# Side-chain replacements in a nanobody against an archaeal RelE/StbE toxin

The target was an archaeal mRNA interferase of the RelE/StbE family, the toxin of a type II toxin-antitoxin system.

Target sequence: MSFKILLHPKAKEFLEKVDNESKRRFKNKIKELTHHPNKGKRLKYSNFWSLRVGDYRVIYEIDEEKKRVIILFIGHRKSVYDDFSKLF

Starting nanobody sequence: QVQLVESGGGLVQAGGSLRLSCAASGSISRFFIMGWYRQAPGKQREVVATSVGDDNISYADSVKGRFTISRDNDKNTVDLQMNNLKPEDTADYYCRAVKAKSIRDNPPYWGQGTQVTVSS

A model of the two together, with the target as the first chain:
């Protein structure tokens, strides 16, 4: 049971700004969702999920029908949810 | 048809407290995001407090430690307890709610606002 990882432009933009060591750490952690898409915490009253990477959070969706995980947004735990809420 | 109605605003002396309440009508389902914004005369609207799901609460730095957001998801209400009020907190306060199950096609709902005036 394997899911394909897709990056939303906002998440891709974040990864392009960080140094290579941090980028590898994020990518390794996100890759875990390939086989364990429910590894993060589901955000109540939504179909969004949050995966912890140190002090950062990776917000994503799971498309069960198409076997895809869409990485939507990445940010620091202190601001990520507020910043994500502004996209609505 | 969803409507958000704020209440609890008014005139209070500096150092005092107010509790704002926002009730959502016309919706059975829970909101993903509920929050409070404010707009002072001549300024842009700013976020005061946001609750994303139940567990992810954020506050503006200017209100942290003084204001507390809380939700009652059974009643579809969100409250803002405002303590140790300062003249700088004077503004129109607006409730905001979002029913997002995915990122697309979920515009926010806004209340009409309630005025808070803090006198020195």
């Amino acid at each position: 049971m394997s899911f394909k990882i897709l990056l939303h432009p906002k998440a891709k933009e974040f990864l392009e700004k960080v140094d290579n060591e941090s980028k590898r750490r994020f990518k390794n952690k996100i890759k875990e969702l390939t086989h364990h898409p429910n590894k993060g915490k589901r955000l109540k009253y939504s179909n969004f999920w949050s995966l912890r990477v140190g002090d950062y959070r990776v917000i994503y969706e799971i498309d069960e029908e198409k076997k895809r995980v869409i990485i939507l947004f990445i940010g620091h735990r202190k601001s990520v949810y507020d910043d994500f809420s502004k996209l609505f | 048809q969803v409507q958000l109605v704020e209440s609890g605003g008014g005139l209070v002396q500096a150092g005092g407290s107010l509790r704002l309440s926002c009730a959502a009508s016309g919706s059975i389902s829970r909101f993903f995001i509920m929050g409070w914004y404010r707009q002072a005369p001549g300024k842009q609207r700013e976020v005061v407090a946001t609750s994303v799901g139940d567990d992810n609460i954020s506050y503006a730095d200017s209100v942290k430690g003084r204001f507390t957001i809380s939700r009652d998801n059974d009643k579809n209400t969100v409250d803002l307890q405002m303590n140790n009020l300062k003249p700088e907190d004077t503004a129109d306060y607006y409730c905001r709610a979002v029913k997002a199950k995915s990122i697309r096609d979920n515009p926010p709902y806004w209340g009409q606002g309630t005025q808070v005036t803090v006198s020195s």

The site spanned a target loop bearing K44, Y45 and F48 and the C-terminal stretch from Y81 to F88, which is mostly helical. Residues are numbered sequentially along each chain, not by an antibody scheme. All structures and binding outcomes here were computed, not measured. Each nanobody mutant was built on the best design so far, called the baseline, and compared with it.

## Mutant 1: G53P

G53, in CDR2, only grazed the target's K44 and Y45. The G53P variant's predicted affinity sank far below the baseline, and it was discarded.

Proline packed against both residues, but the nanobody's neighboring D54 lost its salt bridge to target K44 and its hold on target Y45. This turn may need glycine's small size or backbone freedom.

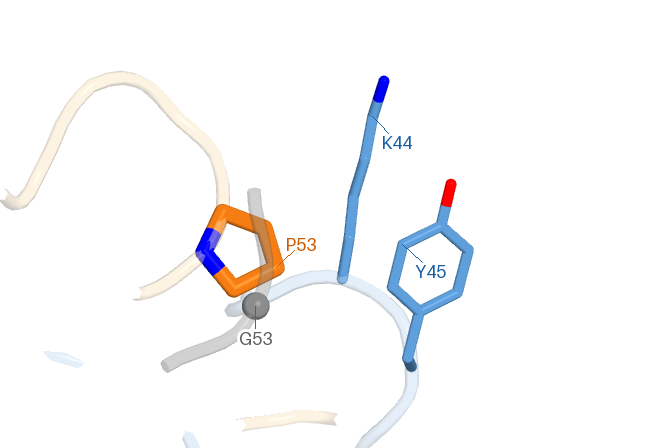
G53P beside target K44 and Y45, with the old side chain gray, the new one orange and target residues blue. Dashes in these pictures mark polar contacts in a single prediction; the discussion ignores those that don't recur across predictions.

## Mutant 2: I33W and N56F

I33, in CDR1, lay against target S85 and F88, and N56, in CDR2, against target Y81. For the variant carrying I33W and N56F, predicted binding deteriorated sharply, so neither was kept.

The complex could not be modeled reliably. Two added aromatic side chains may have overcrowded the interface, but their effects could not be separated.

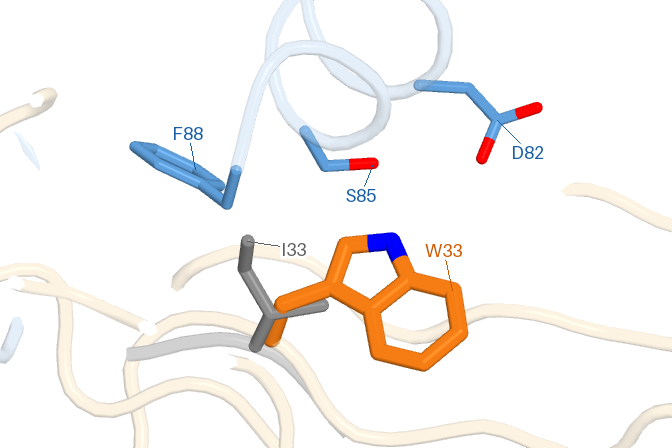
I33W with target D82, S85 and F88.

## Mutant 3: N56L

The same asparagine beside target Y81 was next replaced alone. N56L was predicted to improve binding, and it entered the baseline.

Leucine kept the contact, and its nonpolar surface plausibly suited the tyrosine ring in this setting. Elsewhere, nanobody N106 reached target F88, while nanobody D55 lost its salt bridge to target K41.

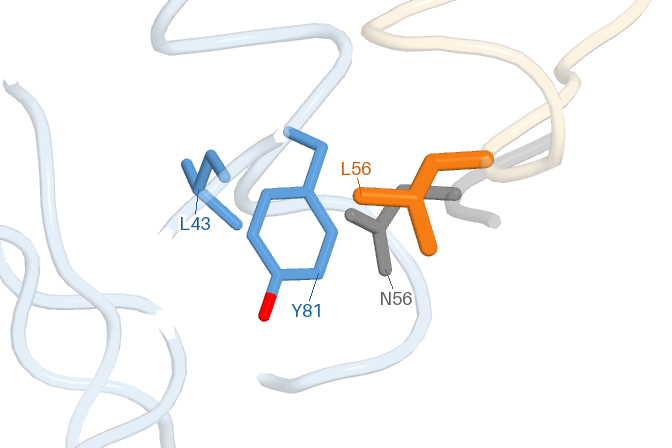
N56L with target L43 and Y81.

## Mutant 4: S102G

S102, in CDR3, made only glancing contact with target F48 and E61. In silico, S102G lowered affinity greatly and was rejected.

Glycine made no lasting contact. Although the salt bridge to target K41 returned, other CDR3 residues let go: R96 and N106 of target F88, and K101 of target N47. Glycine's flexibility may have unsettled the loop, so even a residue with little contact can matter for shape.

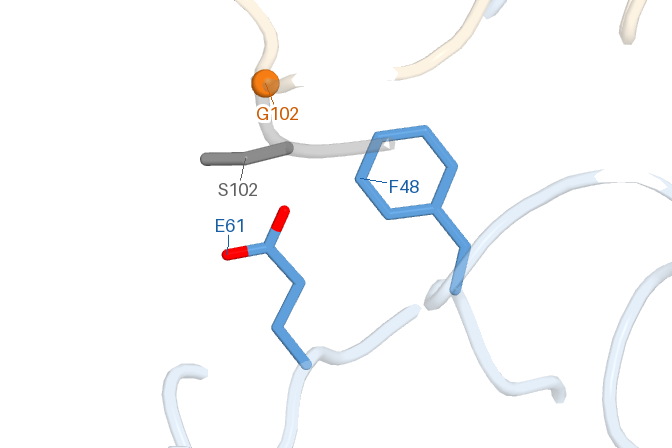
S102G with target F48 and E61.

## Mutant 5: S58T and I103F

S58, in CDR2, rested on target D82, while I103, in CDR3, touched target F48, F84 and F88. As a result of S58T and I103F, predicted affinity increased, and both were carried forward.

Threonine stayed on D82. Phenylalanine kept the isoleucine's partners and also reached target H8, L72 and L87, and nanobody V47 met target K86. Fuller occupation of a largely hydrophobic pocket was the likeliest explanation, though neither replacement was tested alone.

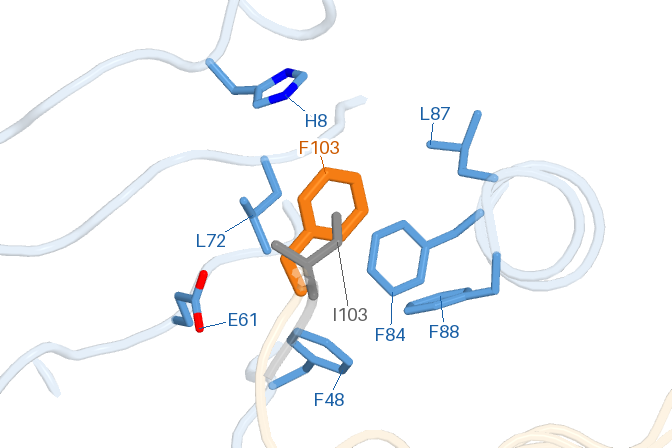
I103F among target H8, F48, E61, L72, F84, L87 and F88.

## Mutant 6: R30Y and F103I

R30, in CDR1, lay against target Y45, and F103 occupied the pocket just described. The modeled complex suggested that R30Y with F103I loosened binding severely, and the baseline stood.

Tyrosine still met Y45, but isoleucine retained only target L72. Nanobody A100 and N106 also slipped off target F48 and F88, respectively. These losses pointed to the missing ring at position 103, without clearing R30Y.

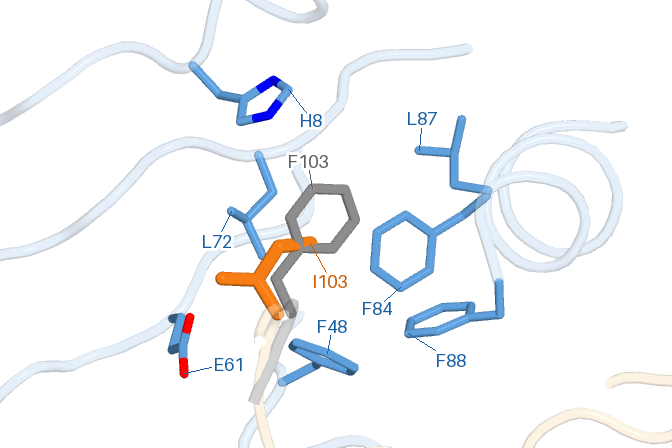
F103I among target H8, F48, E61, L72, F84, L87 and F88.

## Mutant 7: F31M and F32L

In CDR1, F31 merely brushed target Y45, whereas F32 nestled among target L43, Y45, S46, F48, F84 and F88. With F31M and F32L, the variant's predicted affinity fell far below the baseline, and both were dropped.

No dependable binding arrangement emerged. F32L was the stronger suspect, since leucine lacks the broad, flat face that fits among aromatic neighbors.

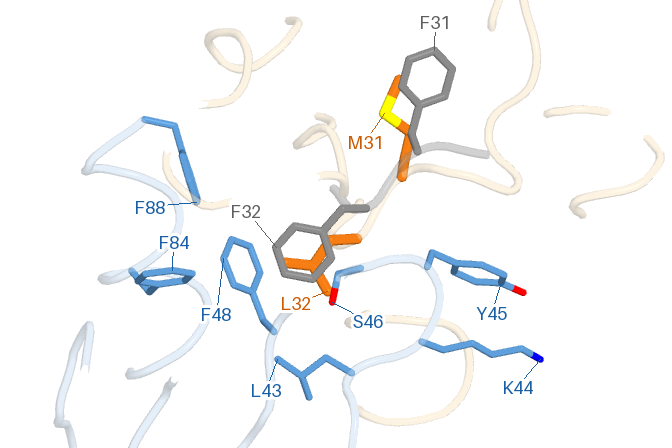
F32L and F31M with target L43, K44, Y45, S46, F48, F84 and F88.

## Mutant 8: T58Y and N106S

T58 touched target D82, and N106, in CDR3, touched target F88. For the variant with T58Y and N106S, predicted binding improved, making it the new baseline.

Both new residues kept the same partners. Nanobody A100 gained target S46, while nanobody K101 lost its backbone hydrogen bond to target N47. These small shifts did not explain the gain.

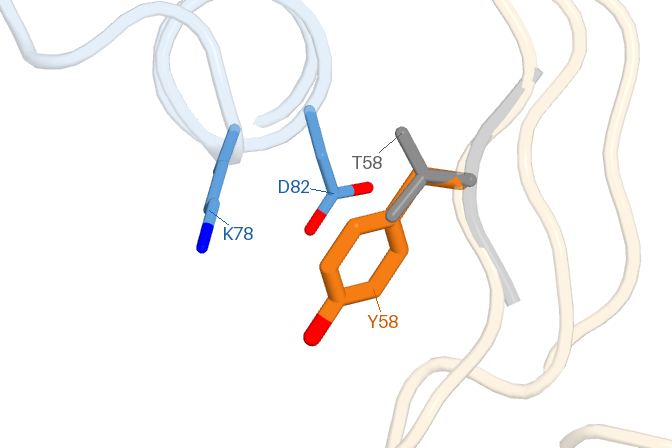
T58Y with target K78 and D82.

## Mutant 9: F32Y and A100R

F32 sat in its aromatic cluster, and A100, in CDR3, lay close by against target S46 and F48. F32Y with A100R was predicted to impair binding heavily, and the pair was set aside.

The modeled placement of the nanobody became uncertain. Either a hydroxyl among nonpolar rings or a long, charged side chain in alanine's small space could have been responsible.

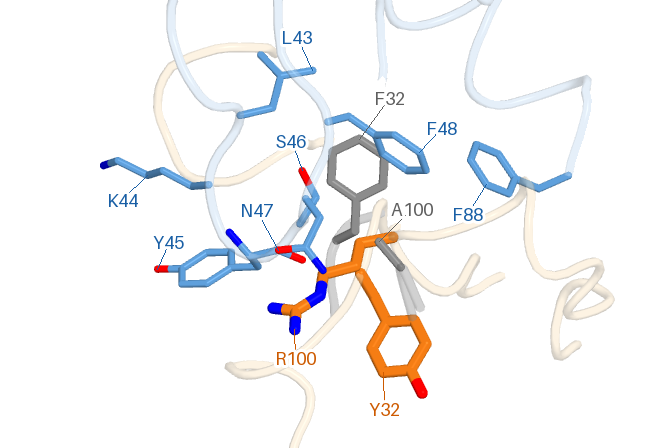
F32Y and A100R, laid onto the baseline's pose, with target L43, K44, Y45, S46, N47, F48 and F88.

## Mutant 10: R30K and Y58W

R30 packed against target Y45, and Y58 against target D82. In silico, R30K with Y58W left affinity about the same, so the baseline was retained.

Both contacts persisted. Lysine preserves arginine's charge and long aliphatic stem, and tryptophan's larger ring found no new partner, which was consistent with two tolerant positions.

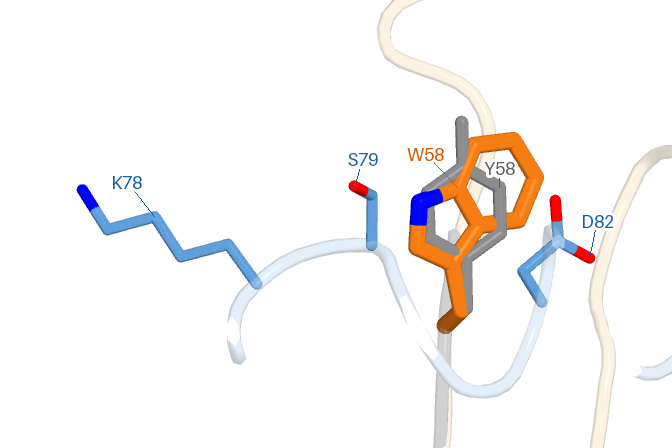
Y58W with target K78, S79 and D82.

## Mutant 11: K101Y and S106T

In CDR3, K101 only skimmed target N47, while S106 rested on target F88. As a result of K101Y and S106T, predicted affinity decreased steeply, and neither was adopted.

Y101 formed a backbone hydrogen bond to N47, but T106 nearly lost F88. Nanobody A100 traded target S46 for F88, and nanobody V47 left target K86. The aromatic ring or threonine's branching may have shifted CDR3, at a cost the new bond did not repay.

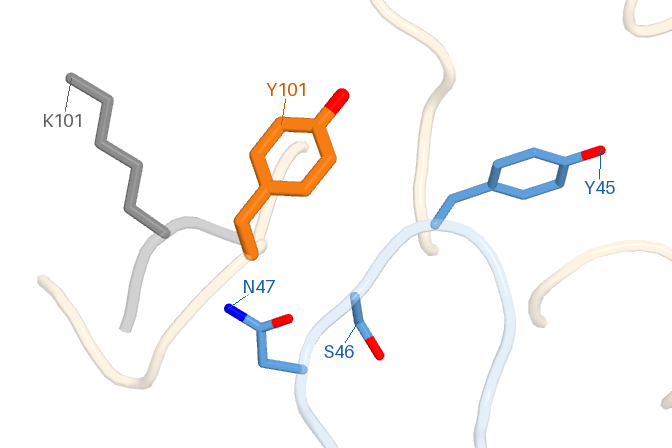
K101Y with target Y45, S46 and N47.

## Mutant 12: L56N and P107K

L56 lay against target Y81, whereas P107, in CDR3, had no persistent target contact. The modeled complex suggested that L56N with P107K tightened binding, and this mutant became the baseline.

Asparagine kept Y81, and lysine made no stable contact. Nanobody Y58 gained target S79 and nanobody K101 regained its bond to target N47, while other contacts lapsed, including the hydrogen bond from nanobody D54 to target Y45. Because leucine had earlier been favored over asparagine, P107K may have helped indirectly by freeing the CDR3 backbone, but it was never isolated.

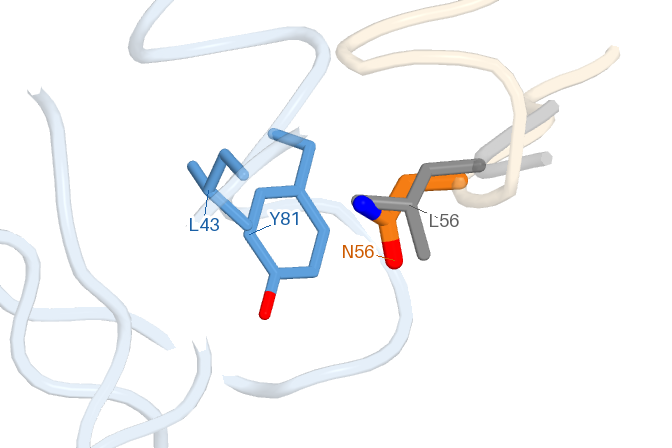
L56N with target L43 and Y81.

## Mutant 13: V98L

V98, in CDR3, packed against target F88. The V98L variant's predicted affinity dropped below the baseline, and valine stayed.

Leucine still touched F88, but nanobody I33 and P108 no longer did, and nanobody R96 lost its hydrogen bond to the backbone of target S85. The longer side chain apparently displaced its neighbors around a closely surrounded ring.

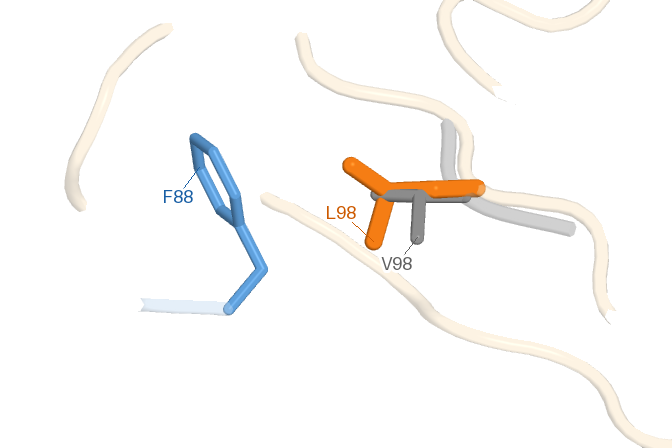
V98L with target F88.

## Mutant 14: F32V and G53W

F32 filled its cluster of target rings, and G53 lightly touched target K44. For the variant with F32V and G53W, predicted binding deteriorated greatly, and it was abandoned.

Valine kept only target Y45. Tryptophan took over target L43, F48 and F84, packed on K44 and Y81, and hydrogen-bonded to S46 and the K44 backbone. However, nanobody D55, Y58 and N73 lost contacts with target K41, S79 and Y45, respectively. A ring supplied from CDR2 seemed a poor substitute for the one in CDR1.

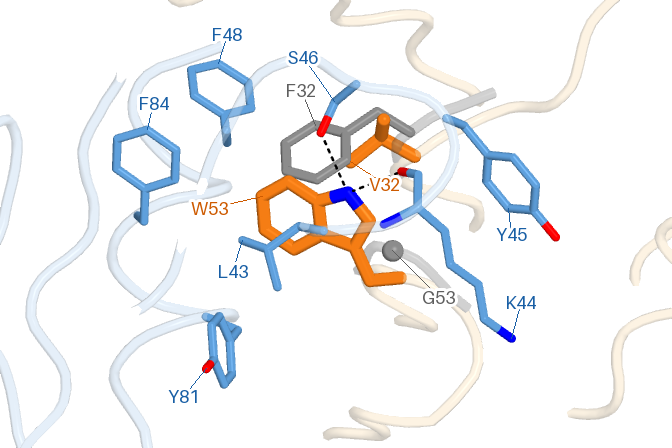
F32V and G53W with target L43, K44, Y45, S46, F48, Y81 and F84.

## Mutant 15: Y58S and S106N

Y58 touched target S79 and D82, and S106 touched target F88. Y58S and S106N, which restored the starting residues, made little predicted difference to binding, and the baseline was unchanged.

Serine kept D82 alone, and asparagine kept F88. Nanobody D54 engaged target K44 and Y45 more fully, while nanobody R96 lost target S85 and nanobody P108 lost target F88. Neither Y58 nor S106 appeared essential in this background.

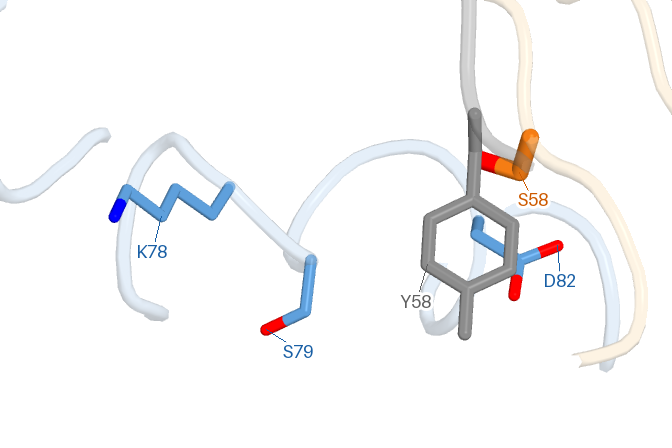
Y58S with target K78, S79 and D82.

## Mutant 16: I33W and T50R

I33 lay against target S85 and F88, and T50, in CDR2, hydrogen-bonded to target D82. In silico, I33W with T50R lowered affinity drastically, and both were rejected.

Arginine formed a salt bridge with D82, but tryptophan lost F88. Nanobody Y58, R96 and P108 also lost their links to target S79, S85 and F88, respectively. Added bulk probably disturbed the fit along the helix. Both mutants containing I33W fared badly, though each carried a second replacement.

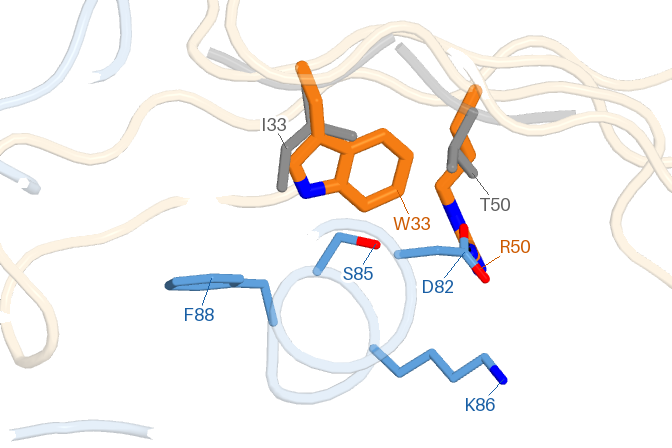
I33W and T50R with target D82, S85, K86 and F88.

## The final design

Mutant 12 was the best design overall. It differed from the start by S58Y, I103F, N106S and P107K, was predicted to bind far better, and had a confidently modeled interface.

Final nanobody sequence: QVQLVESGGGLVQAGGSLRLSCAASGSISRFFIMGWYRQAPGKQREVVATSVGDDNIYYADSVKGRFTISRDNDKNTVDLQMNNLKPEDTADYYCRAVKAKSFRDSKPYWGQGTQVTVSS

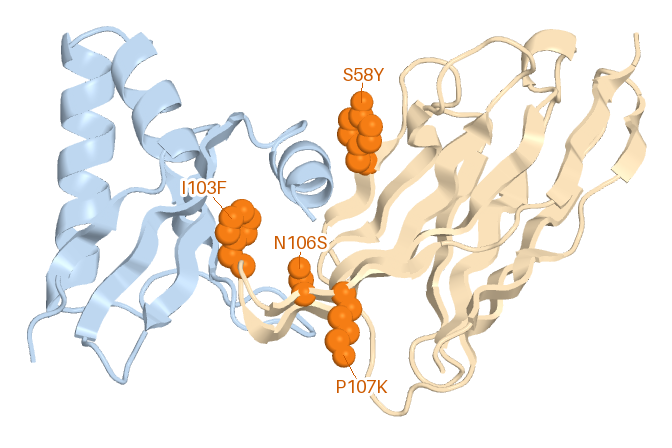
The final complex, with the target pale blue, the nanobody pale orange and side chains that differ from the start as orange spheres.

## What the target wants from a binder

The predictions favored two phenylalanines on the target's hydrophobic surface. Nanobody F32 sat among target L43, Y45, F48, F84 and F88. Nanobody F103 extended the coverage to target H8, L72 and L87, and its backbone hydrogen-bonded to target E61. Every mutant that removed either ring fared much worse, although each also changed another position.

Around target F88, the predictions favored the compact aliphatic side chains of nanobody I33 and V98, with R96 bonding to the target's backbone. Polar residues completed the rim: nanobody D54 and D55 paired with target K44 and K41, T50 with target D82, and framework N73 with target Y45. Nanobody position 58 accepted small or aromatic residues, and position 30 accepted lysine as well as arginine.

The predictions argued against replacing nanobody G53, putting glycine at 102 or enlarging V98, and less directly against bulk at 33, 50, 100 and 101. A new hydrogen bond or salt bridge was not favored when the surrounding packing was lost along with it.